User: The target is an iron chaperone from Bifidobacterium tsurumiense.

Target sequence: MTENAVDAKLIEEYIAEQPEERQAILRKVHETIDAAIGQYTATMAYGMPTYRGRRNIIHFASQKHLLGIYPGSQAIVQFAEELKPYKTSKGAIQFPFDKPIPYELIGRIAKWGYGQQS

Starting binder: MILYVKQKGDKIVVKMKAKFGGKTYNATVYAEFDDGKYEFAVEIADDDDDDDDDPIVVAMIDVPLPEGTSQETLIKVIRILLQEVLKEELSQ

Predicted structure:
């Protein structure tokens, strides 16, 4: 219904609701995706911050101990070699908060997904 | 066992219990029609009282179903997807 949530404020509000100790990580995830893709609408899908172009490109979620990245199954296949060290499933990747987050990889996945929508 | 179904337009949320390997799990499945398919976001957790723990399985699965697929059919697909996701994730 609400496909036109317009700005980063929605994502910042989500991040502010998360435990303080992970907010910096989540903010850097947002900044990485924002920098990696072109024009998008920020919205909430599945209770998660969502970056939508012509369709949903990528989502992230703050779980209790894990950062969830949801780039879709095609992205998982495309980046399979680089994703081997991480837990993946169909369309989803989980990164432990207590280990280094590969922001550069997340950015490349988002950029790739953005390019596929056009 | 379905605990909750909410649908608004092309978006559906189903919360249900799923049995696999003699154990019961709590599943939340969101589905939305997008770009010629239904996208299913799946979150599965152990059946315990601490309901904000990490899900033990997360997945996002595309199924090529026509726009306007009935709620009954979407729920049937969800049951199949849950069994497949549980089998893949817990047997490995």

All structures and binding outcomes here are computed, and none has been checked by experiment.

In the first round, does the binder change K11R give tighter binding?

Expert: No, binding is predicted to be just as tight. Lys11, in the second strand, has no steady contact with the target. Arg11 reaches the backbone of target Met44, but that hydrogen bond brings no clear gain, so Lys11 stays.

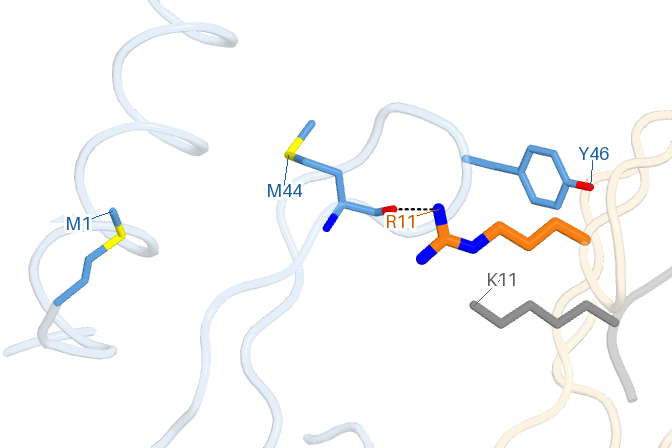
K11R near target Met1, Met44 and Tyr46, with the old side chain gray, the new one orange and target residues blue. Throughout, dashed lines are the polar contacts of just the one model drawn; the text counts only contacts that most of the models share.

User: How should K8Y rank against the parent sequence, the best design so far?

Expert: Level with it, by prediction. Neither lysine nor tyrosine at this first-strand position engages the target, and the change is dropped.

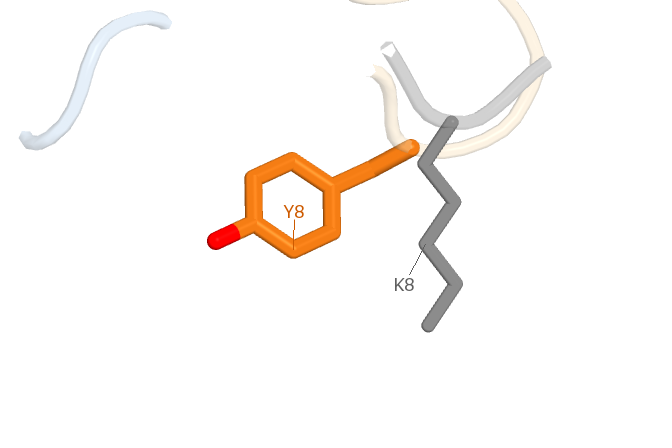
K8Y, with the old binder laid onto the new pose and no target residue close enough to draw.

User: Is E84D deleterious to binding?

Expert: No, it is predicted to be neutral. Neither acid at this helix position makes a steady target contact. Elsewhere, binder Asp35 gains a salt bridge to target Arg54 and binder Glu89 meets target Ser89, to no evident benefit. Glu84 stays.

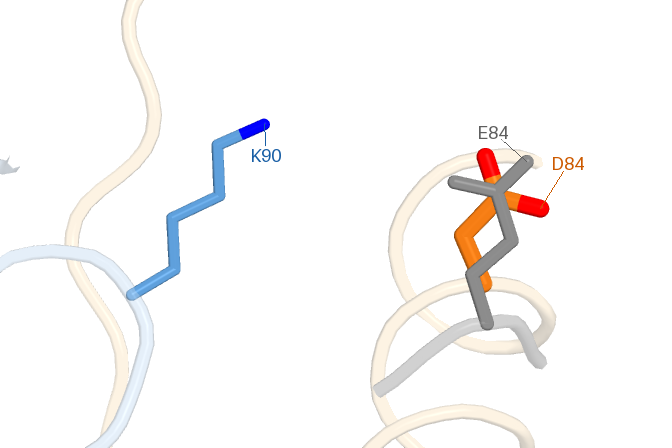
E84D with target Lys90.

User: Might E84Y be expected to bind more poorly?

Expert: No, similar binding is expected. The longer, aromatic side chain reaches target Lys90 and rests against it, but this extra contact does not earn it a place.

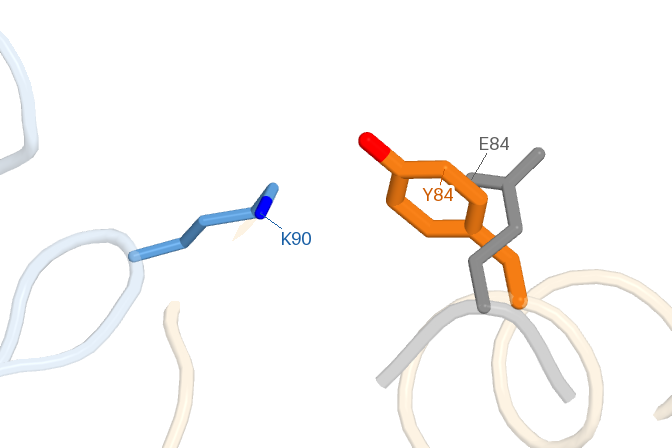
E84Y with target Lys90.

User: Would Y30W/M60D be preferred over the parent sequence?

Expert: No, the parent sequence is predicted to bind better and is retained. Binder Tyr30, in the third strand, lies against target Tyr46. Binder Met60, in the fifth, fits among target Tyr46, His59, Tyr70 and Gly91, with a backbone hydrogen bond to Lys90. The variant cannot be placed reliably, so its contacts are unknown. A short, charged aspartate probably suits that aromatic patch badly, though the tryptophan could also be responsible.

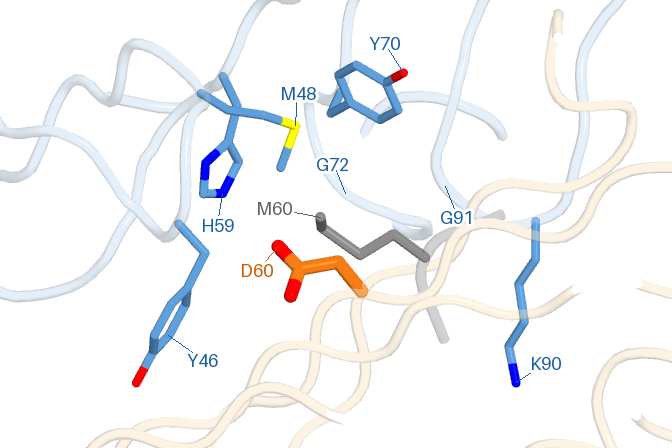
M60D with target Tyr46, His59, Tyr70 and Gly91 among its neighbours.

User: Does E88W bind more tightly?

Expert: No, the predicted binding is unchanged. Despite its size, tryptophan finds no more lasting contact from this helix position than glutamate does, so Glu88 remains.

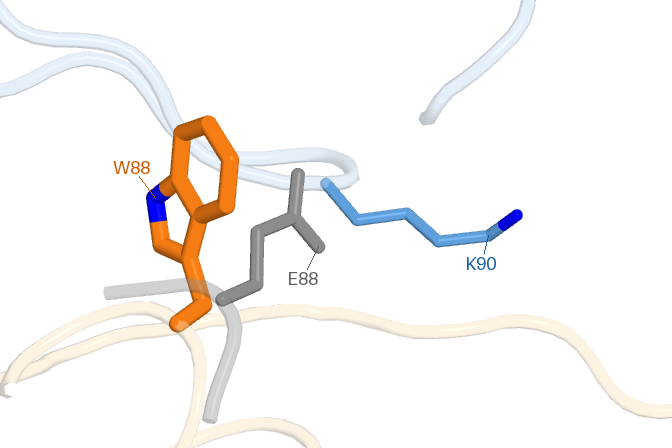
E88W with target Lys90.

User: Where should D53G rank?

Expert: Level with the parent sequence in the predictions. Binder Asp53, in an acidic loop, forms a salt bridge with target Lys64, which glycine only grazes. Binder Asp34 meanwhile gains a hydrogen bond to target Asn56. The salt bridge seems dispensable, but the change is not kept.

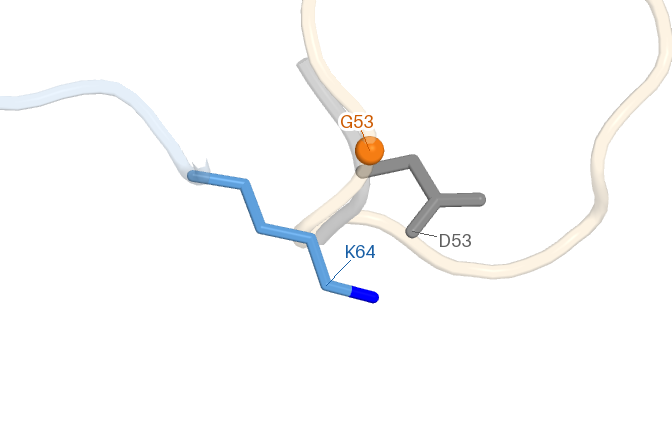
D53G with target Lys64.

User: Is Y30R deleterious?

Expert: No, it is predicted to be advantageous, and it enters the parent sequence. Arginine lies against target Tyr46, as the tyrosine does. Nearby, binder Glu32 now touches target Ala45 and hydrogen-bonds to the Tyr46 backbone, while binder Met60 loses touch with target Gly91. A more flexible side chain may let the strand settle closer.

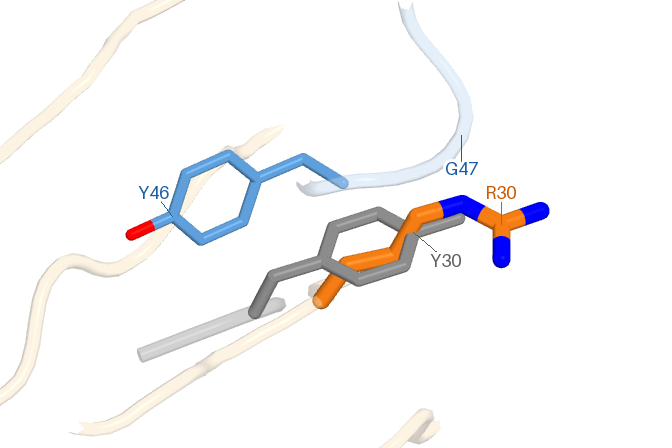
Y30R with target Tyr46 and Gly47.

User: Might E32Y/A59G bind more poorly?

Expert: Yes, much poorer binding is expected, and both changes are dropped. Binder Glu32 holds target Ala45 and Tyr46, while binder Ala59 only brushes target Tyr70, Ser89, Lys90 and Ala92. No dependable pose emerges for the variant. Tyrosine may forfeit the glutamate's hydrogen bond and glycine may loosen the fifth strand, but this round cannot separate the two.

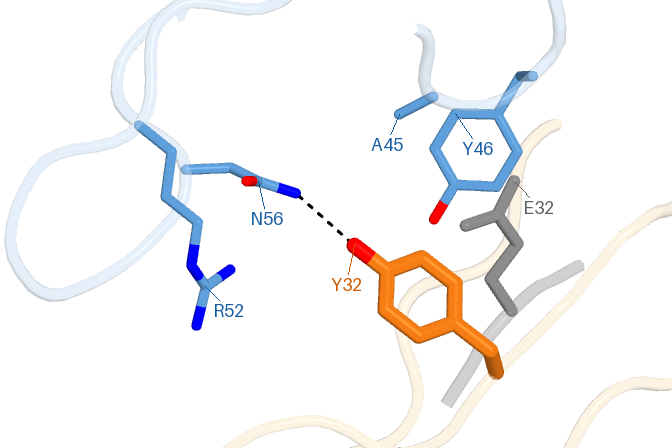
E32Y with target Ala45, Tyr46, Arg52 and Asn56.

User: Would E39V be preferred for engaging the target?

Expert: Yes, it is predicted to bind far better and joins the parent sequence. Binder Glu39, in the fourth strand, both touches and hydrogen-bonds to target Tyr46. Valine keeps only the nonpolar contact, and binder Met60 regains target Gly91. Valine favors strands and spares the cost of stripping water from a charge beside the ring, which probably outweighs the lost bond.

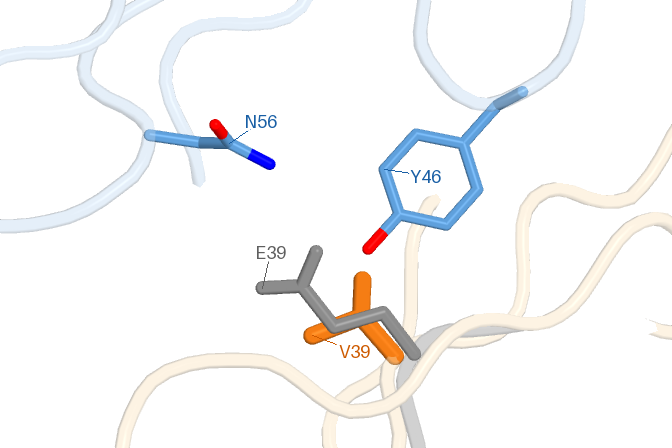
E39V with target Tyr46 and Asn56.

User: Does A31V/D35W bind more tightly?

Expert: No, it is modelled as binding equally well, and neither change is kept. Binder residue 31 skims target Tyr46 as either alanine or valine. In the binder's loop, Trp35 replaces a salt bridge to target Arg55 with packing against Arg54 and Arg55, and binder Lys11 gains a hydrogen bond to the backbone of target Met44. Aromatic rings pair well with arginine, so this may be an even trade.

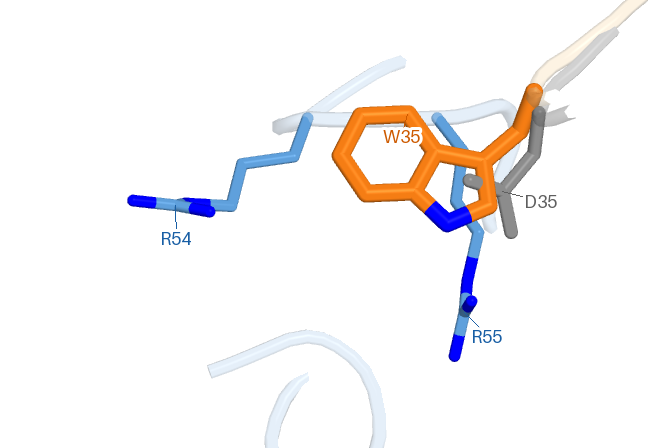
D35W with target Arg54 and Arg55.

User: How should I12L rank?

Expert: Its predicted binding matches the parent sequence. This second-strand residue has no steady target contact as either isomer, and Ile12 stays.

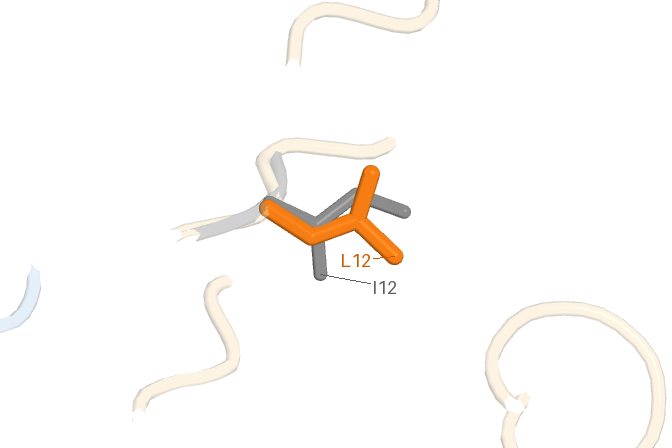
I12L, with no target residue close enough to draw.

User: Is E32Y on its own deleterious?

Expert: Yes, it is predicted to be strongly deleterious, and Glu32 stays. Tyrosine still lies against target Ala45 and Tyr46, but the hydrogen bond to the Tyr46 backbone disappears. A salt bridge from binder Asp53 to target Lys64 does not compensate. The lost bond or the added bulk is the likely cause, and this change could suffice to explain the earlier E32Y/A59G result.

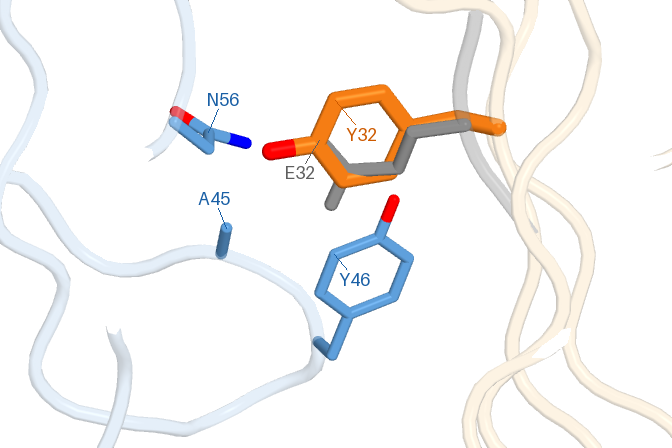
E32Y with target Ala45, Tyr46 and Asn56.

User: Might A41V bind more poorly?

Expert: No, it is expected to bind better and is carried forward. Binder Ala41, in the fourth strand, touches only target Tyr46, whereas valine also reaches Met48. Binder Met60 loses its own contact with Tyr46. The added methyl groups appear to fill spare room on a hydrophobic surface.

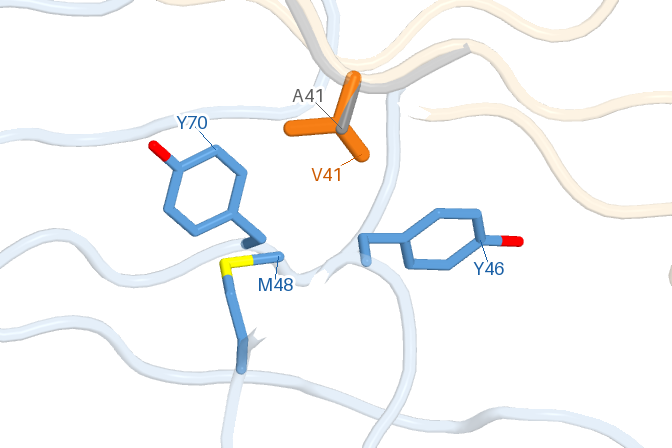
A41V with target Tyr46, Met48 and Tyr70.

User: Would V41I/M60R be preferred?

Expert: No, the parent sequence is predicted to bind far better and is unchanged. Binder Ile41 adds target Tyr70 to the valine's contacts. Binder Arg60 keeps the methionine's contacts, touches target Gly72, and hydrogen-bonds to the backbones of target Asn56, Ile57 and Tyr70. Binder Ala59 and Glu88 also engage target Lys90. These gains do not explain the decline. Burying a charge or crowding the patch might, but neither change is isolated.

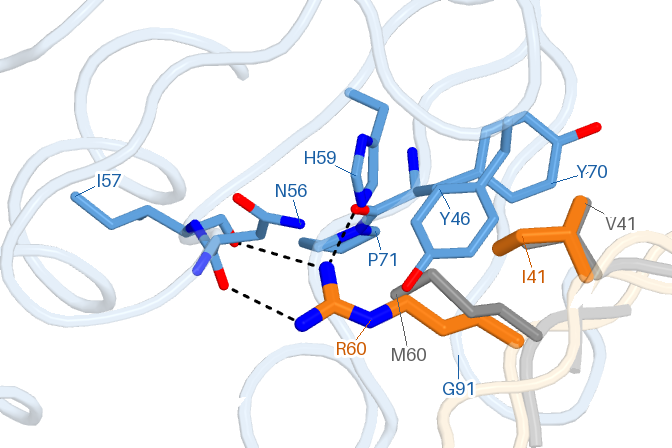
V41I/M60R with target Tyr46, Asn56, Ile57, His59 and Tyr70 among the neighbours.

User: Does D54L bind more tightly?

Expert: No, less tightly by prediction, so Asp54 stays. This binder loop residue hydrogen-bonds to the backbones of target Lys64 and His65 and to the His65 side chain, and rests against both residues and Leu66. Leucine retains only a contact with His65. Binder Asp34 also loses its bond to the backbone of target Asn56, although binder Val41 reaches target Tyr70. The carboxylate probably anchors the loop in a way no hydrocarbon can.

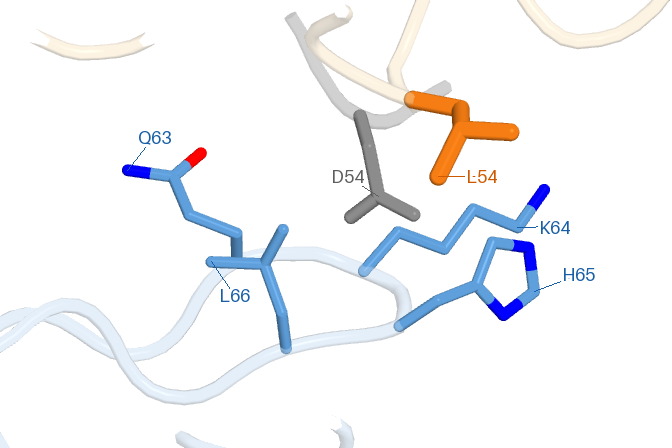
D54L with target Gln63, Lys64, His65 and Leu66.

User: Where should I56V rank?

Expert: Level with the parent sequence, as modelled. This fifth-strand residue bonds to target Lys87 through its own backbone, which valine does equally well. Ile56 is retained.

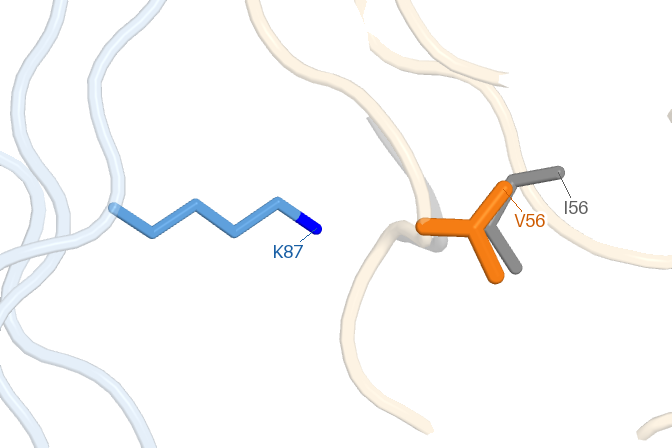
I56V with target Lys87.

User: Is R30Q deleterious?

Expert: No, the predicted effect is neutral, and Arg30 stays. Glutamine keeps the contact with target Tyr46 and adds a hydrogen bond to its backbone. The earlier gain over tyrosine therefore seems not to require a positive charge.

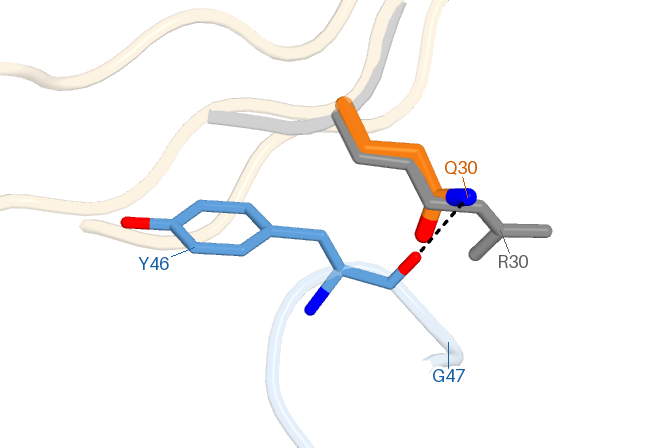
R30Q with target Tyr46 and Gly47.

User: Might D53K/V58I bind more poorly?

Expert: No, better binding is expected, and both changes are kept. Binder residue 53 hardly meets target Lys64 with either charge. Binder Ile58 keeps the valine's backbone bond to target Ser89 and extends its packing from Gln94 to Tyr70 and Ala92. Binder Val41 also reaches target Tyr70, and binder Asp52 bonds to target His65 as Asp54 gives up its bond to that side chain. The fuller packing is a plausible cause, but neither change appears alone.

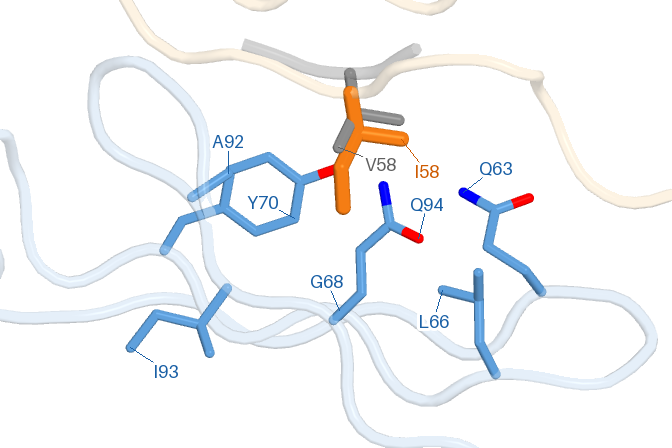
V58I with target Tyr70, Ala92 and Gln94 among its neighbours.

User: Which design is best overall, and what does this target want?

Expert: The best carries Y30R/E39V/A41V/D53K/V58I and is predicted to bind far better than the start, with a confidently modelled interface.

Final binder: MILYVKQKGDKIVVKMKAKFGGKTYNATVRAEFDDGKYVFVVEIADDDDDDDKDPIVIAMIDVPLPEGTSQETLIKVIRILLQEVLKEELSQ

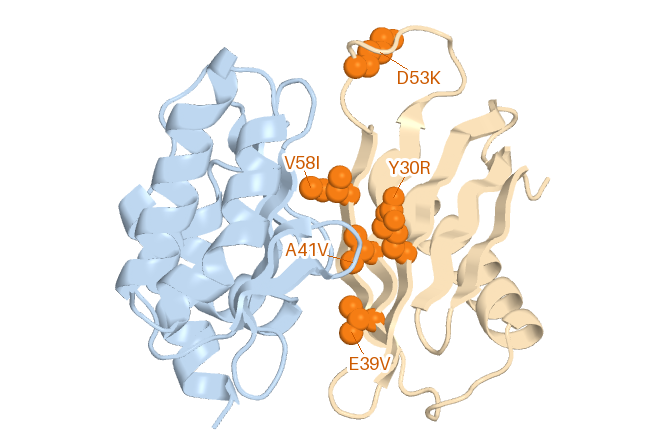
The final complex, with the target pale blue, the binder pale orange and the changed side chains as orange spheres.

The predictions favor compact hydrophobic side chains against target Tyr46, Met48 and Tyr70, supplied by valine at binder positions 39 and 41. Ile58 and Met60 continue that packing, and the fifth strand makes backbone bonds to target Lys87, Ser89 and Lys90. At binder position 30, flexible arginine or glutamine is favored beside target Tyr46.

Around this core, the predictions favor acids that bond to the target's backbone: binder Glu32 at Tyr46, and binder Asp54 at Lys64 and His65. Binder Asp34 and Asp35 pair with target Arg52, Arg54 and Arg55, though the charge at 35 seems replaceable.

They disfavor tyrosine at binder position 32, leucine at 54 and probably a charge at 60, where the evidence comes only from paired changes. Extra peripheral contacts, such as those from binder positions 11 and 84, bring no predicted gain.